The target is a BON domain-containing protein from Terriglobales bacteria. The binding site combines an arginine-rich helix, a short helical turn and the edge of a strand. The binder is a 120-residue nanobody, numbered sequentially along its chain (as is the target) rather than by an antibody scheme.

Target: MAAPDNTKTNQRDRMSSEPTADQQKENKSDRELARQIRRAIVQDKSLSTYAHNVKIIAQGGMVTLKGPVKSDQEKQTIESKAAEVAGSPDKIKSELQVSDKSSNQ

Starting nanobody: QVQLQESGGGLVQAGGSLRLSCAASGSTFRIYLMGWYRQAPGKQRELLASIFDDGDTYYADSVKDRFTISRDNAKNTVYLQINSLKPEDTAVYYCNSVVDPRGGTLEAYWGQGTQVTVSS

Structure prediction before any mutation:
């Protein structure tokens, strides 16, 4: 009774500095997408541990893959796993680089 | 910005045991996955064990009967108990942490490694 709805207006102003509800749902979906791709990479015994260093960036359902991998075959395997999880190869932006040197990192 | 501090390595006689620890610290603690790897001279780094944020674990076949991974989520610390050590277990052991600093970006961080040397 002492507080008719000015509180809701202030809540909207506060929410304008934070992600919207749609952005929060996209962030959770992107987070799960990235996590599923990471799990698939770590559990694949055919991949070298270089693959475990791949940075996975999921944003708006699109996935960017970055980092060194050991071979073209390993690159293709990681890209294929990411595409399966994301639902389409069109959602994968691969910036994976085949590395012949940085293995001793 | 995750910092990983490994401890517990050293020189041990064959048949002995060690407990490795890796404490994760920093401003971002959304840890999805922690794991232990090792690299022996002249060999590729290999995954030994992983523990996911849901409690699932993975072990390499070569160590599944002798090594146990566990974590203390309150301390952001992962442990590797390594029993019945053999000279072929001699390696640098690395802690790895995969974190999500919000927004679906997974990055791997590595410790500098701790030497385990098993004398016969």
């Amino acid at each position: 009774m002492a507080a008719p709805d000015n509180t809701k207006t202030n809540q909207r102003d506060r929410m304008s500095s934070e992600p919207t509800a749609d952005q929060q749902k996209e962030n959770k979906s992107d987070r799960e997408l990235a996590r599923q791709i990471r799990r698939a990479i770590v559990q694949d015994k055919s991949l070298s541990t270089y693959a475990h260093n791949v940075k996975i960036i999921a944003q708006g359902g699109m996935v960017t893959l970055k980092g060194p991998v050991k071979s073209d075959q390993e690159k293709q395997t990681i890209e294929s796993k990411a595409a399966e999880v994301a639902g389409s190869p069109d959602k994968i932006k691969s910036e994976l680089q085949v590395s012949d040197k940085s293995s001793n990192q | 910005q995750v910092q990983l501090q490994e401890s517990g390595g050293g020189l041990v006689q064959a048949g002995g045991s060690l407990r490795l620890s890796c404490a994760a610290s920093g401003s971002t603690f959304r840890i999805y996955l922690m794991g232990w790897y090792r690299q022996a001279p002249g060999k590729q780094r290999e995954l030994l064990a992983s523990i996911f944020d849901d409690g699932d674990t993975y072990y390499a076949d070569s160590v599944k009967d002798r090594f146990t991974i566990s974590r203390d989520n309150a301390k952001n610390t992962v442990y590797l108990q390594i029993n019945s050590l053999k000279p072929e277990d001699t390696a640098v052991y690395y802690c790895n942490s995969v974190v999500d600093p919000r927004g679906g970006t997974l990055e791997a961080y590595w410790g500098q490694g701790t030497q385990v040397t098993v004398s016969s």

All structures and binding outcomes here are computed predictions, not measurements. Each variant is built on, and compared with, the best design so far, called the current lead.

Q: Binder Tyr32, in CDR1, packs against target Arg35 and Arg38 and hydrogen bonds to the Arg35 backbone. What is the expected effect of Y32R?

A: Probably diminished binding. No reliable complex emerges, plausibly because a positive charge replaces a ring nestled among arginines.

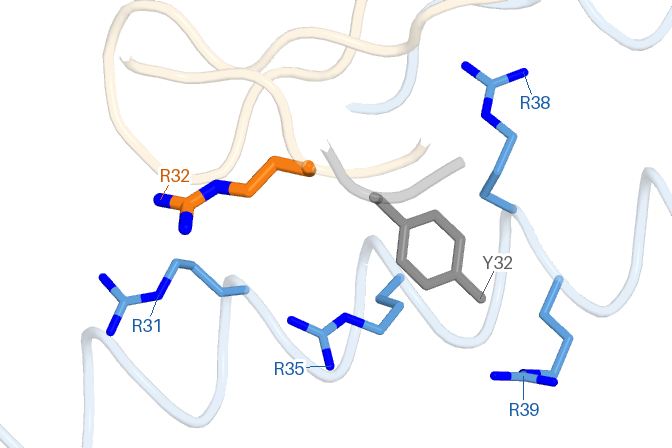
Y32R near target Arg31, Arg35, Arg38 and Arg39, with the old side chain gray, the new one orange and target residues blue. Throughout, dashed lines are the polar contacts of just the one model drawn; some don't hold up in repeat predictions, and the text doesn't count them.

Q: Binder Gly103, in CDR3, grazes target Asn27, Asp30 and Ala58. Does G103H weaken predicted binding?

A: No, it looks unaffected. The histidine only brushes target Ala58, apparently adding little, and the lead stays.

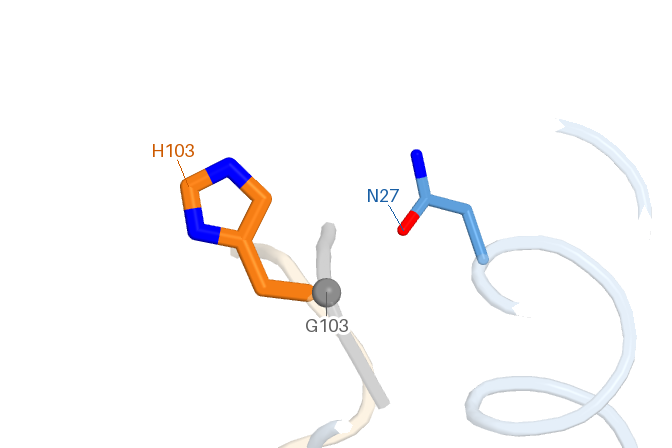
G103H beside target Asn27.

Q: In CDR3, binder Gly104 makes a backbone hydrogen bond with target Ala58, and Ala108 lightly touches target His52 and Asn53. Is G104S with A108V predicted to bind worse than the current lead?

A: Yes, worse. The backbone bond survives and the valine packs on target Asn53, but binder Tyr32 leaves target Arg35 and Arg38 for Arg31. That shift may be the cost, and either change could cause it.

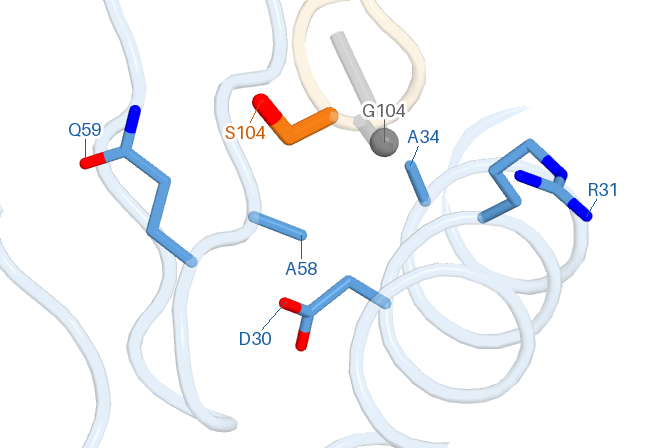
G104S among target Asp30, Arg31, Ala34, Ala58 and Gln59.

Q: Binder Asp100, in CDR3, sits at the fringe of target Arg31. What should we expect from D100K?

A: Probably much weaker binding, with no dependable docking arrangement. Even a light contact can matter when reversing its charge sets lysine against arginine.

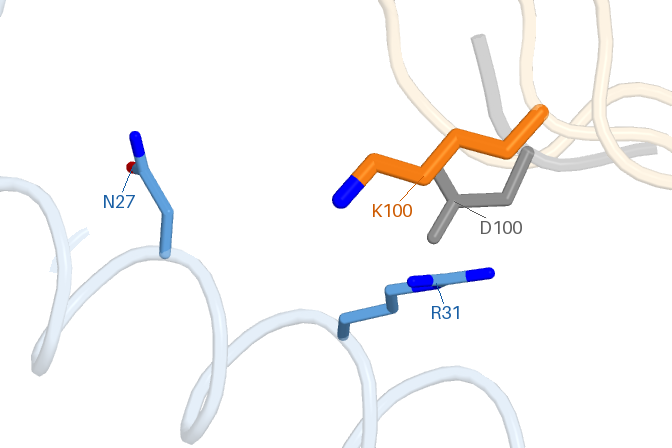
D100K laid onto the earlier design's pose, near target Asn27 and Arg31.

Q: Binder Tyr32 rests on target Arg35 and Arg38, while Gly104 bonds to target Ala58. Do Y32D and G104D together weaken predicted binding?

A: Yes, they do. Binder Asp104 keeps the backbone bond and adds a hydrogen bond to target Gln59. However, binder Asp32 only packs on target Arg35, and binder Leu106 loses target Arg38. Added negative charge may not repay the lost packing.

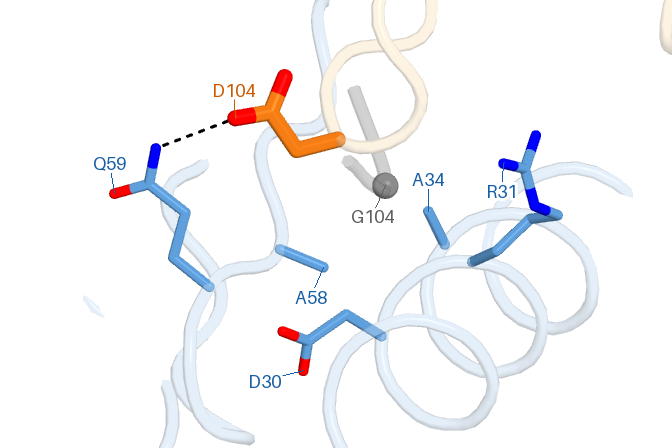
G104D with target Asp30, Arg31, Ala34, Ala58 and Gln59.

Q: Binder Tyr58, in CDR2, packs against target Lys45. Is the Y58D variant a poorer predicted binder than the current lead?

A: No, it is better, and becomes the lead. The aspartate forms a salt bridge with target Lys45, likely suiting that charge better than a ring does. Binder Tyr37 also switches from target His52 to Asn53.

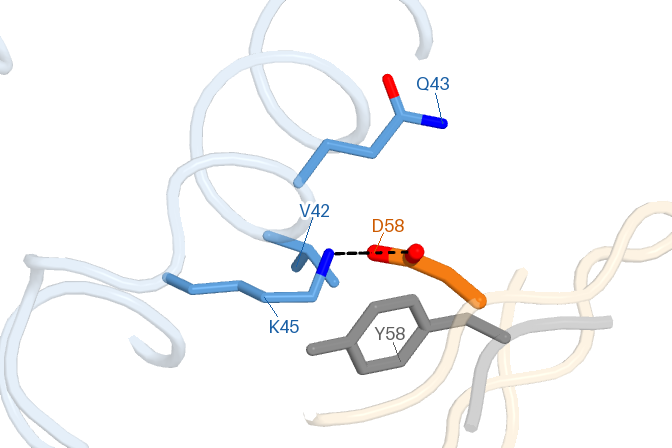
Y58D near target Val42, Gln43 and Lys45.

Q: Binder Gly103 skims target Arg31 and Ala58. Binder Leu106, also in CDR3, packs on target Ala34 and Arg38 and hydrogen bonds through its backbone to Arg38 and Ile56. What is the expected outcome of G103L with L106F?

A: Probably a large loss of binding. Binder Leu103 finds no lasting partner, and Phe106 keeps only target Ala34. The ring may fit poorly between helix and strand, though the changes are not separated.

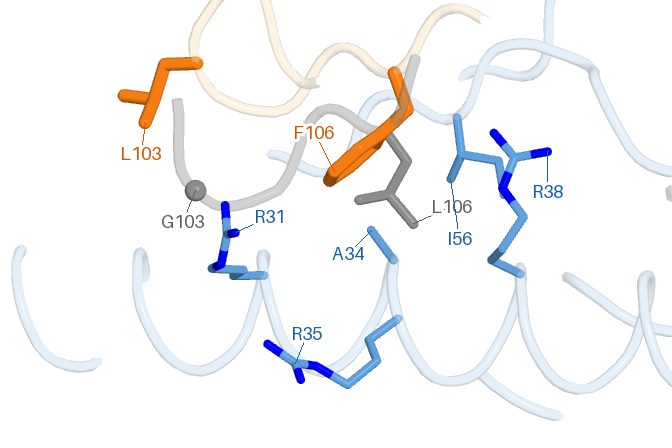
L106F and G103L with target Arg31, Ala34, Arg35, Arg38 and Ile56.

Q: Binder Phe52, in CDR2, lies against target Arg39. Does F52Y weaken predicted binding?

A: No, it looks about the same, and the change is not kept. Tyrosine packs on the same arginine, suggesting that either ring serves.

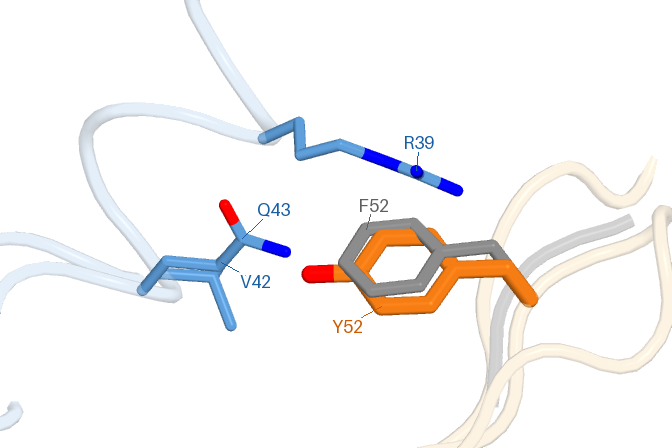
F52Y beside target Arg39, Val42 and Gln43.

Q: Binder Ser50, in CDR2, just reaches target Val42. Is S50N predicted to bind worse than the current lead?

A: No, it is roughly equivalent, so the lead stands. Asparagine makes similarly faint contact, which may explain the indifference.

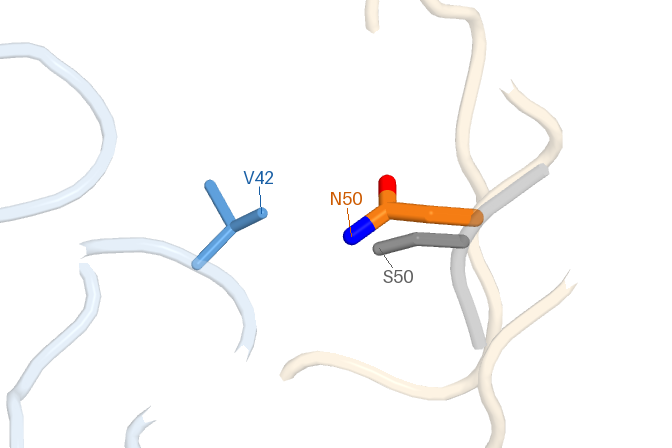
S50N next to target Val42.

Q: Binder Leu106 links target Ala34 and Arg38 on the helix with Ile56 on the strand. What is the expected result of L106G?

A: Probably diminished binding. Glycine merely brushes the target, binder Gly104 loses its bond to target Ala58, and binder Asp54 loses its salt bridge to target Arg39. The leucine seems to anchor the loop so that its backbone can pair with the strand.

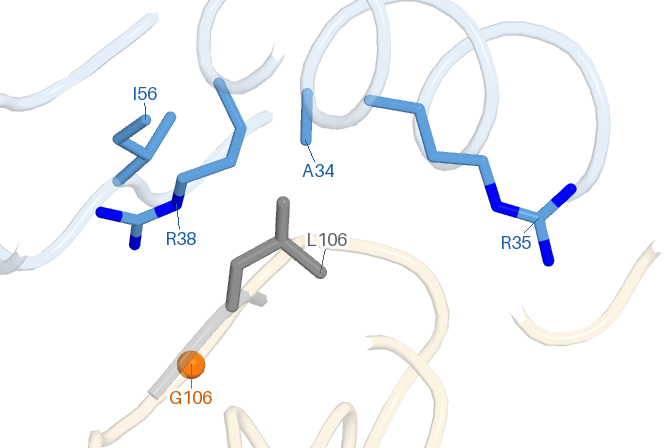
L106G with target Ala34, Arg35, Arg38 and Ile56.

Q: Binder Phe52 packs on target Arg39, Pro101 in CDR3 has no stable contact, and Gly103 grazes target Arg31 and Ala58. Does combining F52Y, P101I and G103D weaken predicted binding?

A: No, it strengthens it, and all three enter the lead. Binder Tyr52 keeps the packing, Ile101 still lacks a partner, and Asp103 forms a salt bridge with target Arg31. That bridge is a plausible cause, since F52Y alone is neutral, but an effect of P101I on loop shape cannot be excluded.

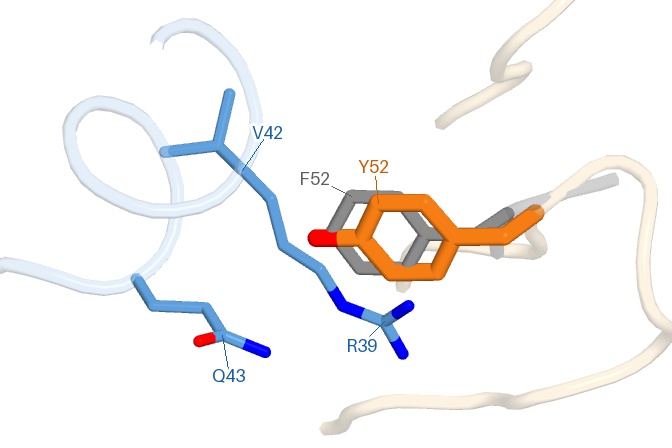
F52Y with target Arg39, Val42 and Gln43.

Q: Binder Asp58 now only skirts target Gln43, Asp103 pairs with target Arg31, and Gly104 bonds to target Ala58. Is a variant with D58S, D103G and G104I expected to bind worse than the current lead?

A: Yes, far worse. Binder Ser58 makes no consistent contact and Gly103 cannot keep the salt bridge, although Asp100 picks up target Arg31. Binder Ile104 retains the backbone bond and packs on target Gln59. Removing two acids near a positive surface may hurt, as may replacing the flexible glycine.

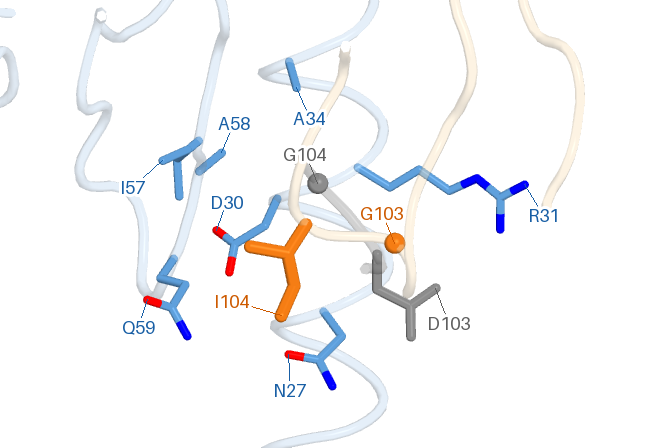
G104I and D103G among target Asn27, Asp30, Arg31, Ala34, Ile57, Ala58 and Gln59.

Q: Binder Arg30, in CDR1, sits near the like charge of target Arg31, while Leu106 packs on target Ala34 and Arg38. What do we expect from R30D with L106Y?

A: Probably much weaker binding. Binder Asp30 bridges to target Arg31 and Arg35, but binder Asp103 loses Arg31. Binder Tyr106 packs on target Ala34 and Arg35 and keeps the bond to Ile56. The acids may compete, or the ring may be too bulky; neither change is tested alone.

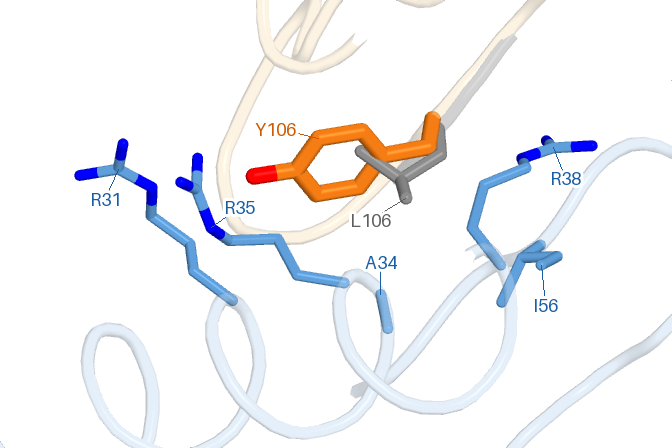
L106Y with target Arg31, Ala34, Arg35, Arg38 and Ile56.

Q: Binder Leu106 fits against target Ala34 and Arg38 and bonds to the Ile56 backbone. Does L106I weaken predicted binding?

A: Yes, it does. Isoleucine keeps those contacts and adds target Arg35, so the contacts do not explain the drop. Branching closer to the backbone may suit this spot less well.

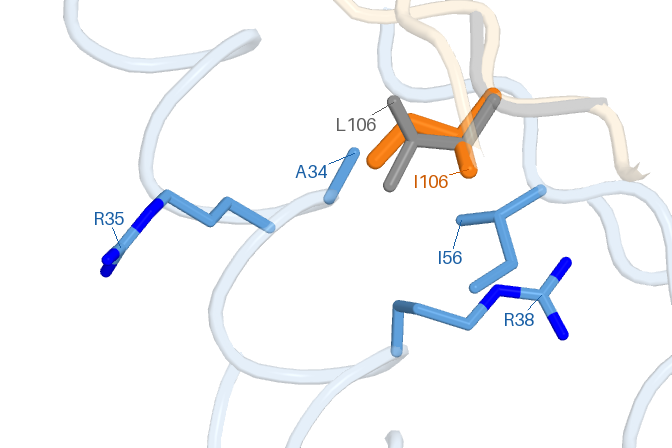
L106I against target Ala34, Arg35, Arg38 and Ile56.

Q: Binder Leu33, in CDR1, packs on target Val42, which binder Ser50 also grazes. Is L33S with S50N predicted to bind worse than the current lead?

A: No, it is better, and both changes carry forward. Binder Ser33 has no persistent contact and Asn50 remains peripheral. Elsewhere, binder Asp58 replaces Asp54 in pairing with target Arg39, and binder Asp100 bridges to target Arg31. S50N alone is neutral on an earlier lead, so shrinking residue 33 may let the loops settle, but that remains an inference.

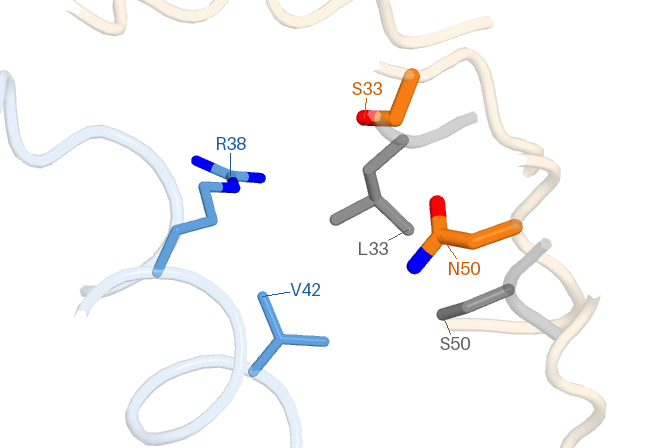
L33S and S50N near target Arg38 and Val42.

Q: Binder Asn50 brushes target Val42, and Gly104 pairs its backbone with target Ala58. What is the expected outcome of N50L with G104E?

A: Probably a steep drop in binding. Binder Leu50 packs on target Val42, but Glu104 gives up the backbone bond and rests on target Ile57, while Leu106 loses target Arg38. A displaced CDR3 is a likely reason, though either change could contribute.

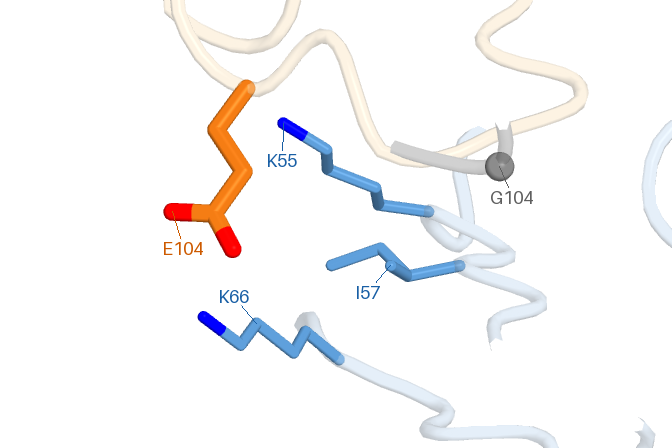
G104E near target Lys55, Ile57 and Lys66, with the old binder laid onto the new pose.

Q: Binder Tyr52 now both packs on and hydrogen bonds to target Arg39. Does Y52R weaken predicted binding?

A: Yes, greatly, and no convincing complex forms. Phenylalanine and tyrosine can both lie against this arginine, whereas another arginine presumably repels it.

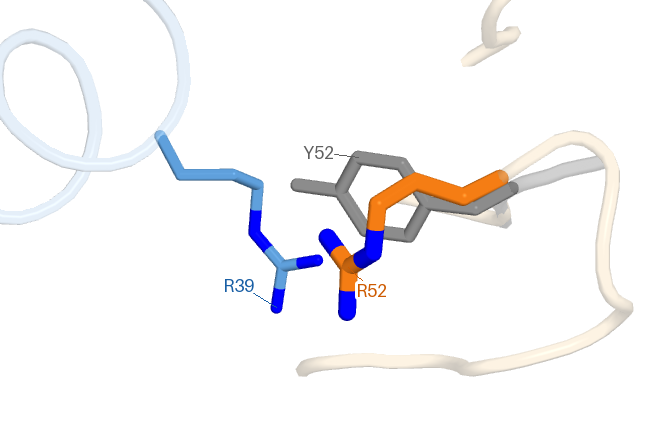
Y52R laid onto the earlier design's pose, beside target Arg39.

Q: Binder Asp100 forms a salt bridge with target Arg31. Is D100N expected to bind worse than the current lead?

A: Yes, worse. Asparagine hydrogen bonds to target Arg35 instead, and binder Glu107 loses its salt bridge to target Lys55. Together with the larger predicted loss for lysine, this suggests that the negative charge itself matters.

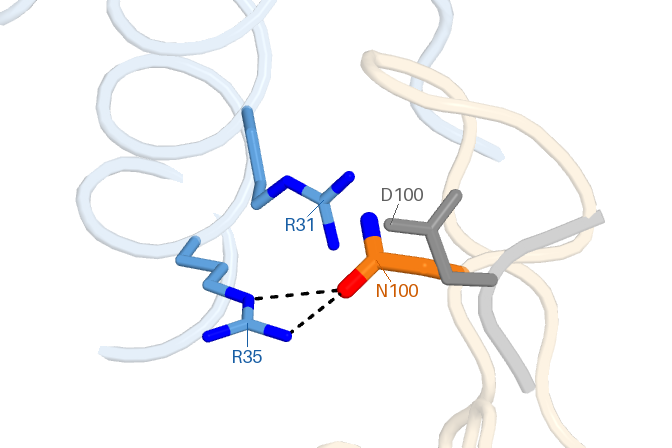
D100N with target Arg31 and Arg35.

Q: Binder Asp58 pairs with target Arg39, while Leu106 packs on target Ala34, Arg35 and Arg38 and bonds to Ile56. What is the expected effect of D58N with L106V?

A: Probably much diminished binding. Binder Asn58 holds no regular contact, and Val106 loses target Arg35 while keeping the rest. Both the missing charge and the shorter side chain could contribute.

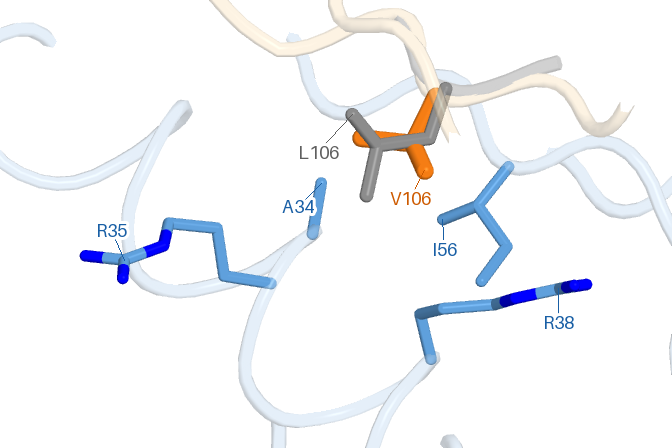
L106V with target Ala34, Arg35, Arg38 and Ile56.

The best design overall carries L33S, S50N, F52Y, Y58D, P101I and G103D. It is predicted to bind far better than the starting nanobody, with a confidently modelled interface.

Final nanobody: QVQLQESGGGLVQAGGSLRLSCAASGSTFRIYSMGWYRQAPGKQRELLANIYDDGDTDYADSVKDRFTISRDNAKNTVYLQINSLKPEDTAVYYCNSVVDIRDGTLEAYWGQGTQVTVSS

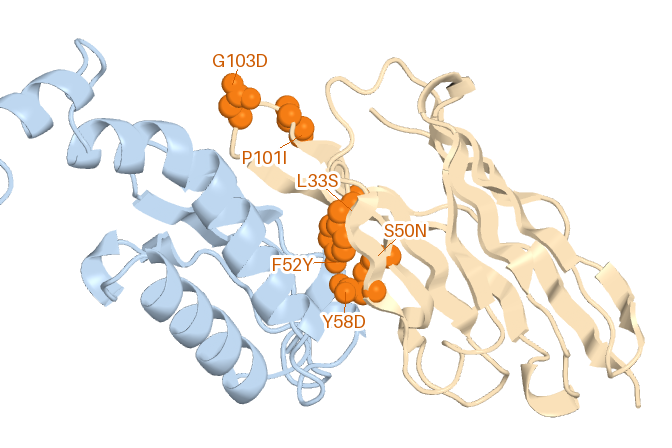
The final complex, with the target pale blue, the binder pale orange and side chains that differ from the start as orange spheres.

So what does this target want? Along its positive helix, the predictions favor acids and aromatic rings. Binder Asp100 meets target Arg31, Asp53 meets Arg35, and Asp56 and Asp58 meet Arg39. Rings at binder positions 32 and 52 lie against target Arg35 and Arg39. Aspartate at 103 and serine at 33 appear in improved variants, though never alone.

At the strand edge, the predictions favor keeping binder Leu106, which packs into the helix while bonding to target Ile56, and Gly104, which bonds to target Ala58. Every variant replacing either fares worse, although glycine is only replaced alongside other changes. Binder Glu107 pairs with target Lys55, and framework residues Tyr37, Arg45 and Trp110 hold target Thr49, His52 and Asn53, all untested here.

The predictions argue against positive charge at binder positions 32, 52 and 100, against neutralizing Asp100, and against trusting a new contact that comes at the expense of the CDR3 anchor.